Designing a minibinder against an MPN domain-containing protein

The site on this MPN domain-containing protein poses a problem of mixed chemistry. Its helices and loops expose aliphatic and aromatic side chains, interspersed with acidic and basic ones. A binder has to cover the greasy patches while leaving nearby polar groups with either water or a hydrogen-bonding partner.

The target sequence is: MLHVVQRKDTLDKIGYEELVDIDGIGETKACQILASFELARRYFGKKDVKITFPSDVLPFVRDISDKRQEHFVCLALNGANEVIGNRVVTVGLLNSNQVHPREVFSDAIVDRAASIILVHNHPSGDTEPSQEDIAITKRLVQAGELLGIKIHDHVIMSKNGYTSMKERGVI

The starting binder, 72 residues in three helices, is: SEEDEEMMEEMLSLFRLIVEIFGDKELARKVRELKRAVEEGDDMEAMMIYFEIHPLVVELIRERRRRKRRRQ

The predicted pose of the binder on its target:
């Protein structure tokens, strides 16, 4: 299964050579564009945004609320519950083969996450967890316990709102 | 800190230059919103806006590349 590695990789793929090839963007402007993103990366890397309530995850995943396919996202957190990673694990209909522990936790291990929060959208607008959503969540919680990476929550979102599986007692 | 404030000011200055380079109304609006959130110390809002700006700039770059290729 091929998954989108994460938005941060996409954010970092603009190269100098791509920029100078554009009319109106010469060497100076290309450097200014690249410097702006590098400086923003360093500035925001110093800011620790803490997740306390389920709704705190929504800004990090706002872009998937209106997608026509389900996107399954893993937010990696450090020991202070601050976001250190934001990765799309898979796109498309979610089932246990596509949302396997090795796919979910591989990036979290690379990021050295202390814990993670899972998020996916329902294009229908209904945030009620399906039986498959619940089964996948319980399987991932068990895997996280073995790996020492706690799953704080699994949030289902849409443009209409969200549902927290922790608040529902699934986790 | 004074170092963090200098980094903030330089970052915002560079984003203003990007607004001038692309001349895009939505980008200009988001950069103004970013500036406000950063100055108010609303780190969550600022980070969220930054994550929205980056893909917008990527799309503006791709659009200009598509237009150049069509003209050739």
């Amino acid at each position: 299964m091929l998954h989108v590695v994460q938005r941060k990789d996409t954010l970092d793929k603009i190269g100098y050579e791509e920029l100078v090839d554009i009319d109106g963007i010469g060497e100076t402007k290309a450097c200014q564009i690249l410097a702006s993103f590098e400086l923003a990366r360093r500035y925001f890397g110093k800011k620790d945004v803490k997740i306390t309530f389920p709704s705190d995850v929504l800004p990090f995943v706002r872009d998937i609320s209106d997608k026509r396919q389900e996107h399954f996202v893993c937010l990696a957190l450090n020991g202070a519950n601050e976001v250190i990673g934001n990765r799309v694990v898979t796109v498309g209909l979610l089932n246990s083969n596509q949302v396997h522990p090795r796919e979910v936790f591989s990036d979290a291990i690379v990021d050295r996450a202390a814990s993670i929060i899972l998020v996916h959208n329902h294009p229908s607008g209904d945030t009620e967890p399906s039986q498959e959503d619940i089964a996948i969540t319980k399987r991932l919680v068990q895997a996280g316990e073995l790996l020492g990476i706690k799953i704080h929550d699994h949030v289902i979102m849409s443009k209409n709102g969200y549902t927290s599986m922790k608040e529902r007692g699934v986790i | 800190s004074e170092e963090d404030e200098e980094m903030m000011e330089e970052m915002l200055s560079l984003f203003r230059l990007i607004v001038e380079i692309f001349g895009d109304k939505e980008l200009a609006r988001k950069v103004r919103e970013l500036k406000r959130a950063v100055e108010e110390g609303d780190d969550m809002e600022a980070m969220m806006i930054y994550f929205e700006i980056h893909p917008l700039v990527v799309e503006l770059i791709r659009e200009r590349r598509r237009r150049k290729r069509r003209r050739q």

All structures and binding effects here are model predictions, and experiments might show something different. Each mutant is compared with the parent, the best design so far, and every change is made in the binder.

We begin with I21V, in helix 1, where the isoleucine touches target I25, K29 and I33. With I21V introduced, the predicted affinity holds steady. Valine keeps I25 and K29 but no longer reaches I33, so that contact appears dispensable here. The parent stays.

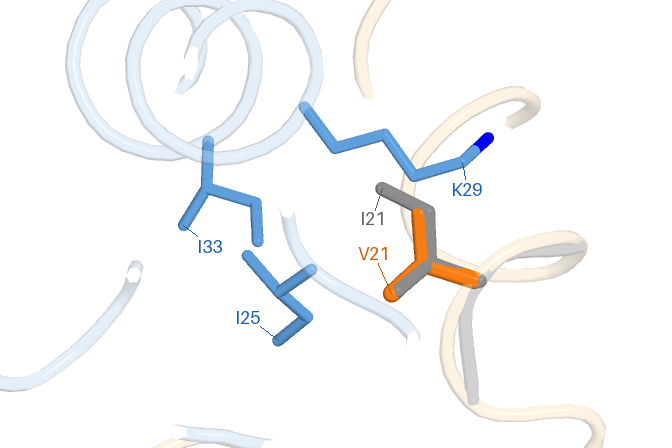
I21V beside target I25, K29 and I33, with the old binder laid onto the new pose; the old side chain is gray, the new one orange and target residues blue. Dashes in these pictures mark polar contacts in a single prediction; a bond that most other predictions lack is treated as absent in the text.

F22Y alters the neighboring phenylalanine, which lies against target I25 and I33. It leaves a weaker predicted binder and is dropped. The mutant cannot be placed reliably on the target, so there are no new contacts to read. One possibility is that the added hydroxyl finds no partner between two isoleucines.

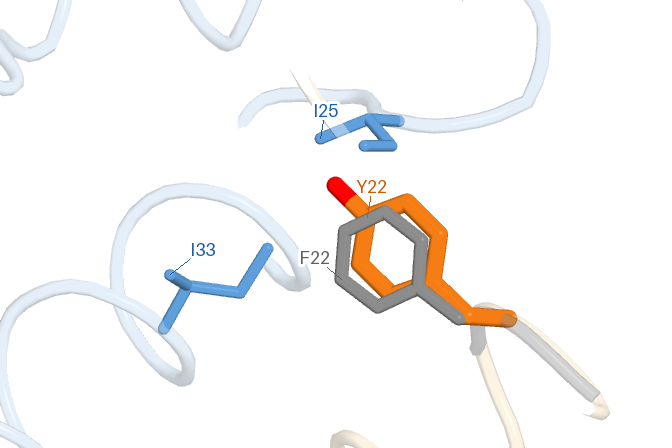
F22Y near target I25 and I33, with the mutant laid onto the earlier design's pose.

M47Y/V58R changes two positions in helix 3. M47 rests against target F44, V49 and F60, and V58 against target I14. The mutant is predicted to bind far better and becomes the parent. Y47 keeps the methionine's contacts, reaches target V83 and hydrogen bonds to its backbone. R58 still touches target I14, while adding a hydrogen bond to the K13 backbone and a salt bridge to E18. Each side chain plausibly helps by pairing nonpolar bulk with a polar tip, but their contributions cannot be separated.

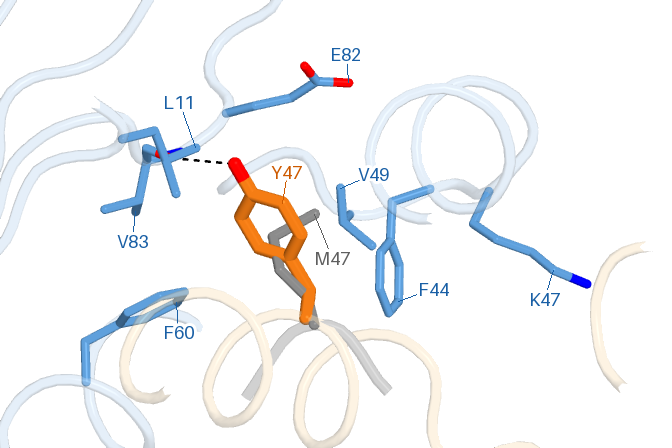
M47Y among target L11, F44, K47, V49, F60, E82 and V83.

Y50F/I61V trims two side chains in helix 3. Y50 touches target L11, A40 and F44, while I61 touches target I14, L19 and I22. The modelled interface binds no differently, and the parent stays. F50 retains its neighbors and adds target F37, and V61 trades target I14 for E18. The tyrosine hydroxyl seems to matter little here, although opposing effects could cancel.

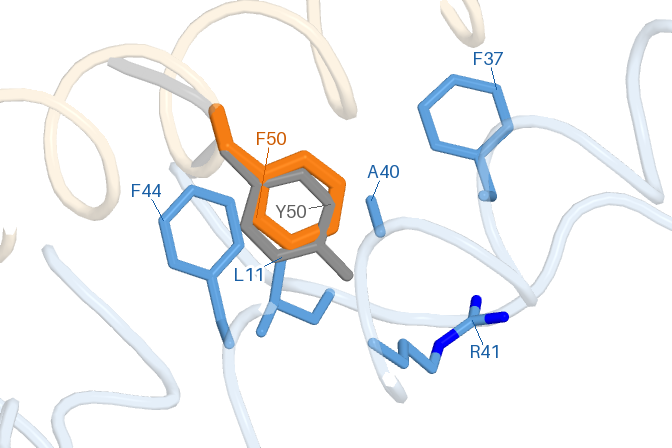
Y50F among target L11, F37, A40, R41 and F44.

I21V/E45R shortens I21, still against target I25, K29 and I33, and reverses the charge of E45, which forms a salt bridge with target R62. Binding is predicted to be strongly disfavored, and the mutant is dropped. V21 keeps only I25, and R45 finds no stable partner. Since I21V was neutral in the earlier parent, suspicion falls on placing a positive charge near R62, though E45R is not tested alone.

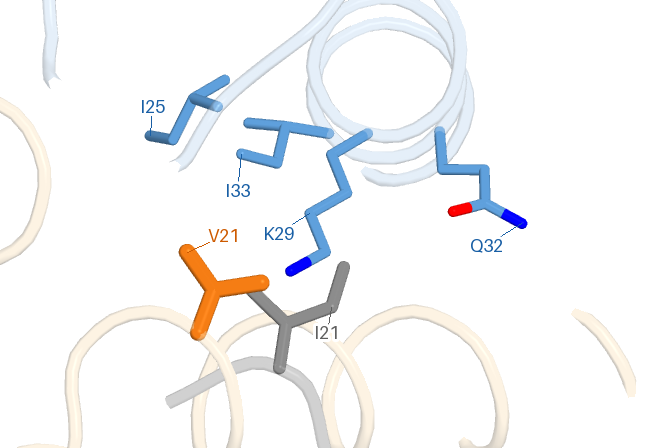
I21V beside target I25, K29, Q32 and I33.

In A46L/Y50E, both original residues touch target F44, and Y50 also meets target L11 and A40. With these changes, the predicted affinity falls steeply, so neither is kept. L46 contacts target R41 and F44. E50 forms a salt bridge with R41 but loses all the ring's contacts. An exposed ion pair probably compensates poorly for lost hydrophobic cover, and the larger leucine may also crowd the interface.

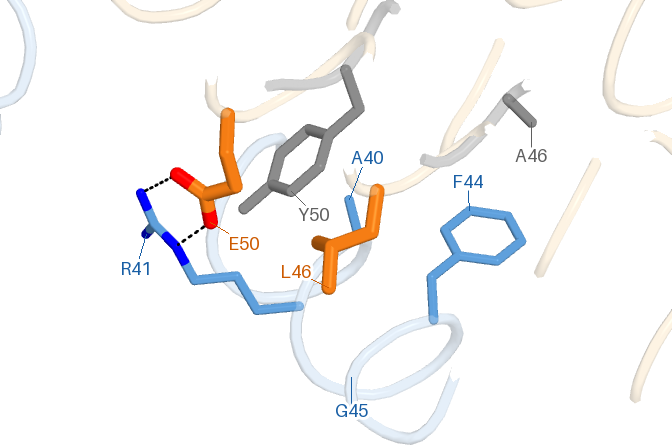
Y50E and A46L near target A40, R41, F44 and G45, with the old binder laid onto the new pose.

M8F/H54R involves helices 1 and 3. M8 touches target Y43. H54 sits among target L11, D12, I14 and F37 and hydrogen bonds to the backbone of T10 and D12. The pair leaves a much weaker predicted binder and is dropped. F8 still meets Y43, but R54 retains only F37. Arginine likely cannot reproduce the compact ring's fit against the loop, though M8F may share the blame.

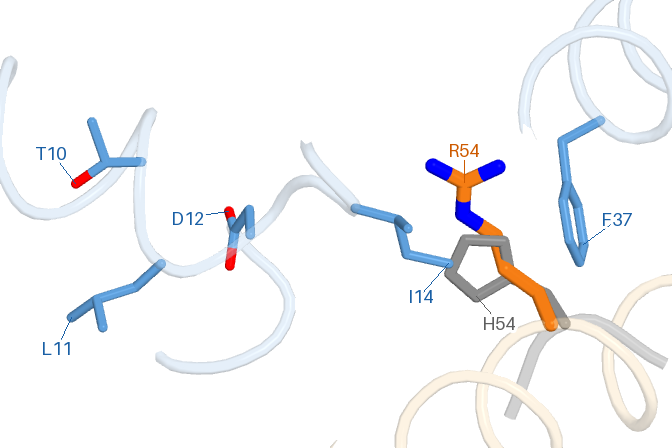
H54R among target T10, L11, D12, I14 and F37.

F51L replaces a helix 3 ring that touches target D9, T10, L11 and the stretch from V83 to N86. The prediction is no gain and no loss, so the parent stays. L51 keeps only V83. Evidently a long list of neighbors need not mean a large contribution.

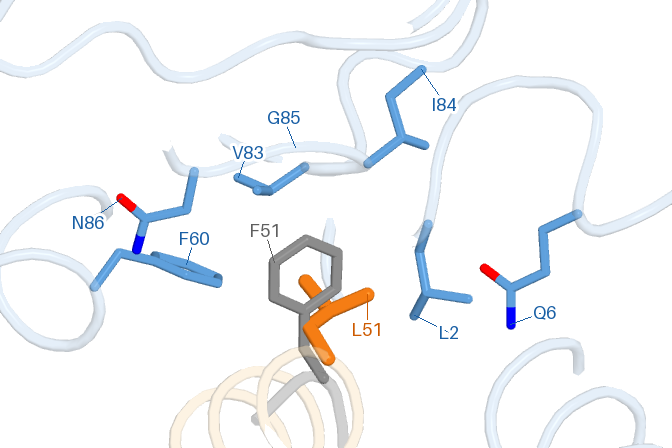
F51L with target L2, Q6, F60, V83, I84, G85 and N86.

M48A shortens a helix 3 methionine lying against target P59 and F60. The modelled interface binds better, and this mutant becomes the parent. Alanine still touches both residues, so the contacts do not explain the gain. It may come from alanine's preference for helices, or from no longer having to immobilize a flexible side chain.

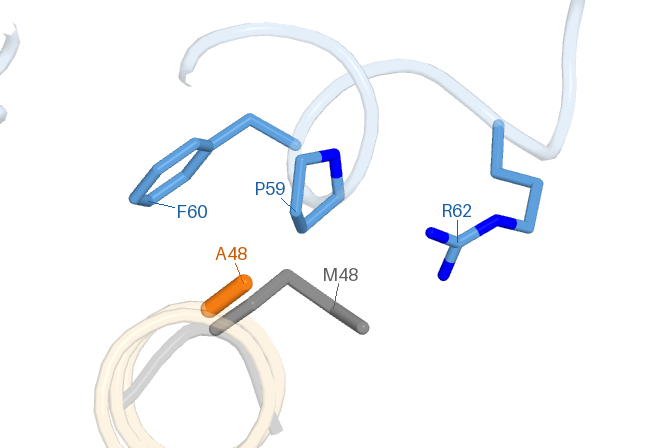
M48A beside target P59, F60 and R62.

I18V/F51L acts on I18, which touches target I33 and S36 from helix 1, and on F51, now against target L11, F60 and V83 through N86. Binding is predicted to be favored, and both changes pass into the parent. V18 keeps I33, L51 keeps F60 and V83, and binder L14 and L17 pick up target L39 and Q32, respectively. Smaller side chains may let the helices settle more comfortably. F51L was neutral before, but in a different parent, so I18V cannot take sole credit.

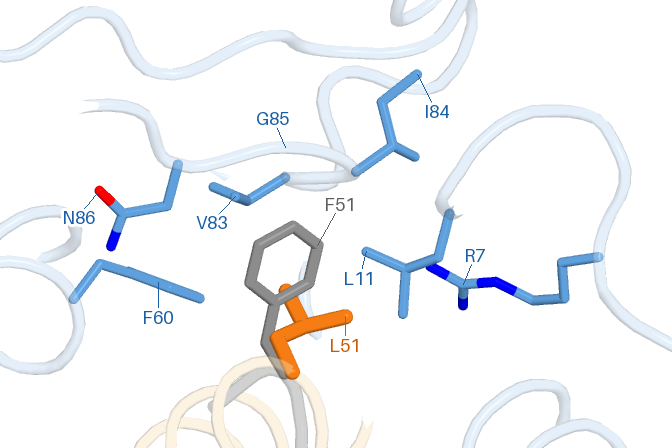
F51L with target R7, L11, F60, V83, I84, G85 and N86.

M8T puts a small polar residue where methionine touches target Y43. With M8T introduced, the predicted affinity is essentially unchanged, and the parent stays. Threonine also meets Y43, suggesting that this contact does not need a long hydrophobic chain.

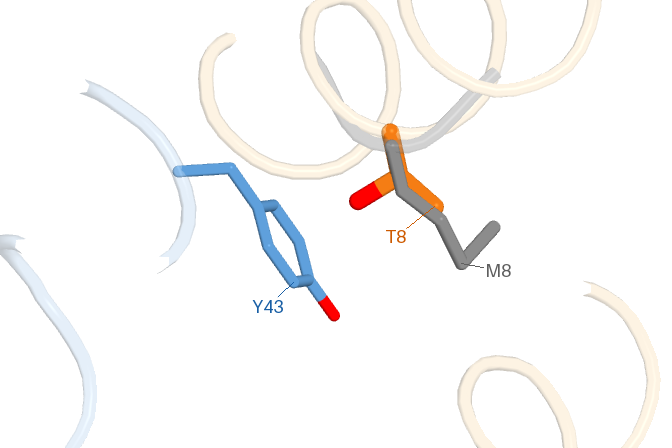
M8T beside target Y43.

Y47L/R64S changes Y47, which contacts target F44, V49 and F60 and bonds to the V83 backbone, and R64, which leans on target I22. The result is a far weaker predicted binder, which is dropped. S64 still touches I22. L47 keeps the hydrophobic cluster but loses V83 and the hydrogen bond. That loss is the likelier cause, although R64S is not ruled out.

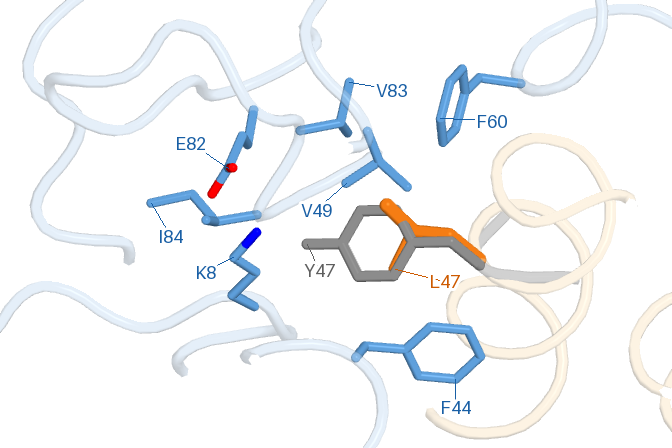
Y47L among target K8, F44, V49, F60, E82, V83 and I84.

D43S removes a charge from helix 3, where the aspartate touches target K47. The prediction shows neither gain nor loss, and the parent stays. Serine keeps the contact. The aspartate has no salt bridge to K47 in the parent, which may be why its charge is expendable.

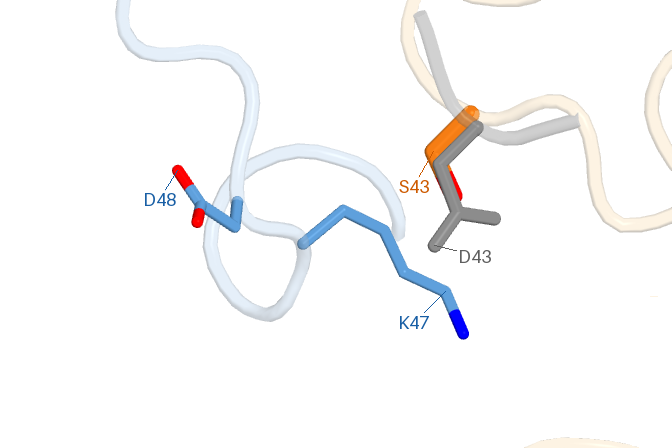
D43S near target K47 and D48.

L34K/A46N replaces L34 in helix 2, which only grazes target F44, and A46, which sits against that ring. The modelled interface binds far worse, and the mutant is dropped. Both new residues relate to F44 much as before, while binder M44 loses target I51 and D56. These contacts explain little. Lysine may disturb the binder's own core, or asparagine may be too polar and bulky beside the ring.

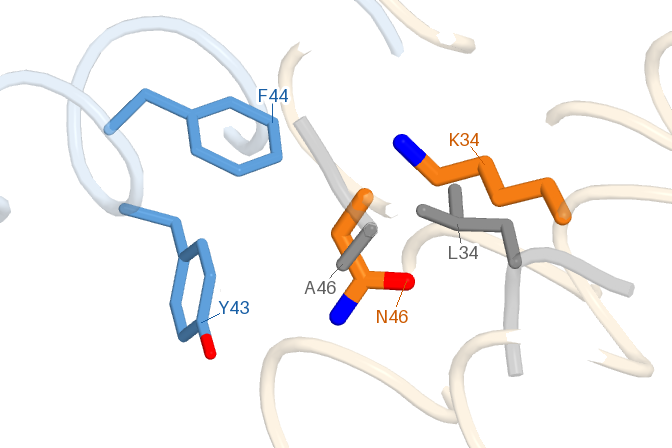
A46N and L34K near target Y43 and F44.

Y47V/H54S shrinks two residues that hydrogen bond to the target backbone. Y47 bonds to target V83 beside F44, V49 and F60, and H54 bonds to target D12 amid Q6, L11, I14 and F37. Binding is predicted to be heavily disfavored, so the parent stays. V47 keeps only F44 and V49, and S54 only F37. Both side chains appear too short to reach the loops, and either loss could be costly.

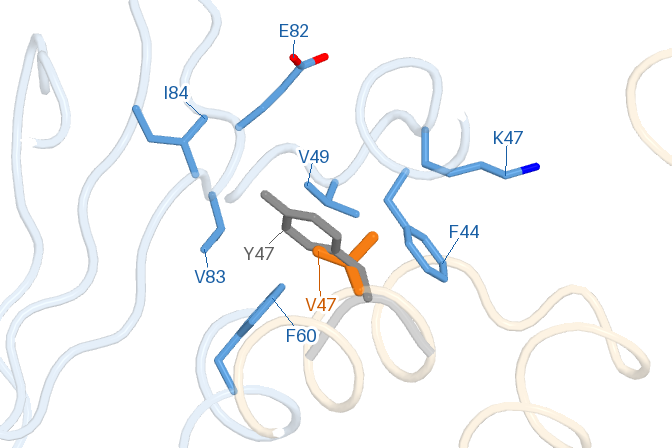
Y47V among target F44, K47, V49, F60, E82, V83 and I84.

Y47M/V57G restores the original methionine in place of the tyrosine bonded to target V83, and removes the valine side chain resting on target F37. The predicted affinity falls sharply, and the mutant is dropped. M47 covers target F44, V49 and F60 but misses V83, and G57 hardly reaches F37. Glycine also tends to destabilize helices, so both changes offer plausible explanations.

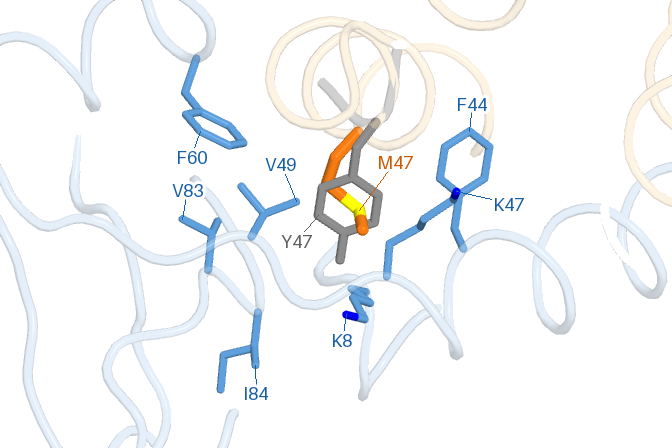
Y47M among target K8, F44, K47, V49, F60, V83 and I84.

V38L/M44I exchanges hydrophobic residues. V38 in helix 2 touches target Y43, and M44 in helix 3 touches target V49, I51, D56 and F60. The pair leaves an equally good predicted binder, and the parent stays. L38 keeps Y43, and I44 loses only I51. These positions seem tolerant of shape while they remain nonpolar.

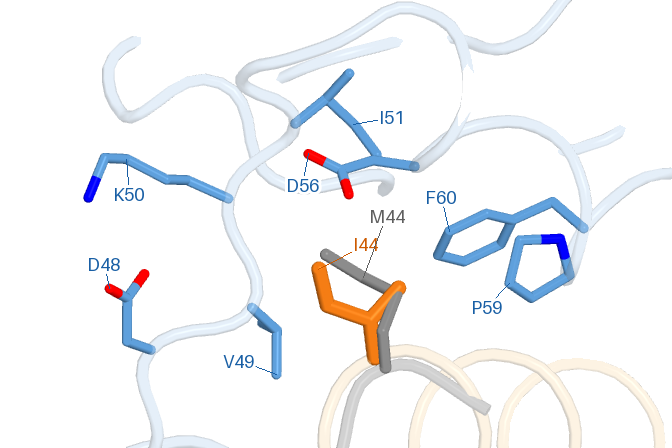
M44I among target D48, V49, K50, I51, D56, P59 and F60.

The best design overall carries I18V/M47Y/M48A/F51L/V58R. It is predicted to bind far better than the starting design, with a confidently modelled interface.

Its sequence is: SEEDEEMMEEMLSLFRLVVEIFGDKELARKVRELKRAVEEGDDMEAYAIYLEIHPLVRELIRERRRRKRRRQ

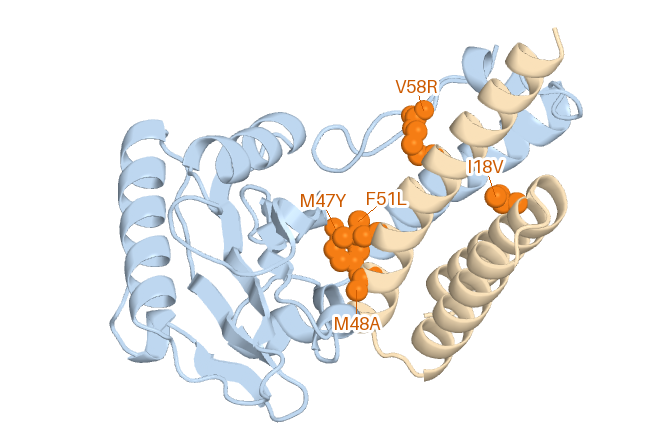
The whole final complex, with the target pale blue, the binder pale orange and side chains that differ from the start as orange spheres.

For this target, the predictions favor broad hydrophobic cover with a few well-placed polar groups. Binder M7, M11, L14, F15, V18, I21 and F22 line the target surface from I25 to Y43. In helix 3, they favor tyrosine at 47, covering target F44, V49 and F60 while bonding to the V83 backbone, and histidine at 54, fitted against the loop around target D12. Every mutant that replaces either is predicted to bind far worse, though each also carries a second change. An aromatic ring suits binder position 50, and arginine at 58 combines contact with target I14 and a salt bridge to E18. Binder E3 and D4 pair with target K46 at one end of the interface, and binder R65 and K68 with the acidic E18, D21 and D23 patch at the other.

Extra bulk is not consistently rewarded: the predictions favor alanine at binder position 48, and valine at 18 together with leucine at 51. They tolerate modest substitutions at 8, 21, 38, 43, 44 and 61. They argue against tyrosine at 22 and, less certainly because these come in paired changes, against a charge at 34 or 50, arginine at 45, larger residues at 46 and glycine at 57.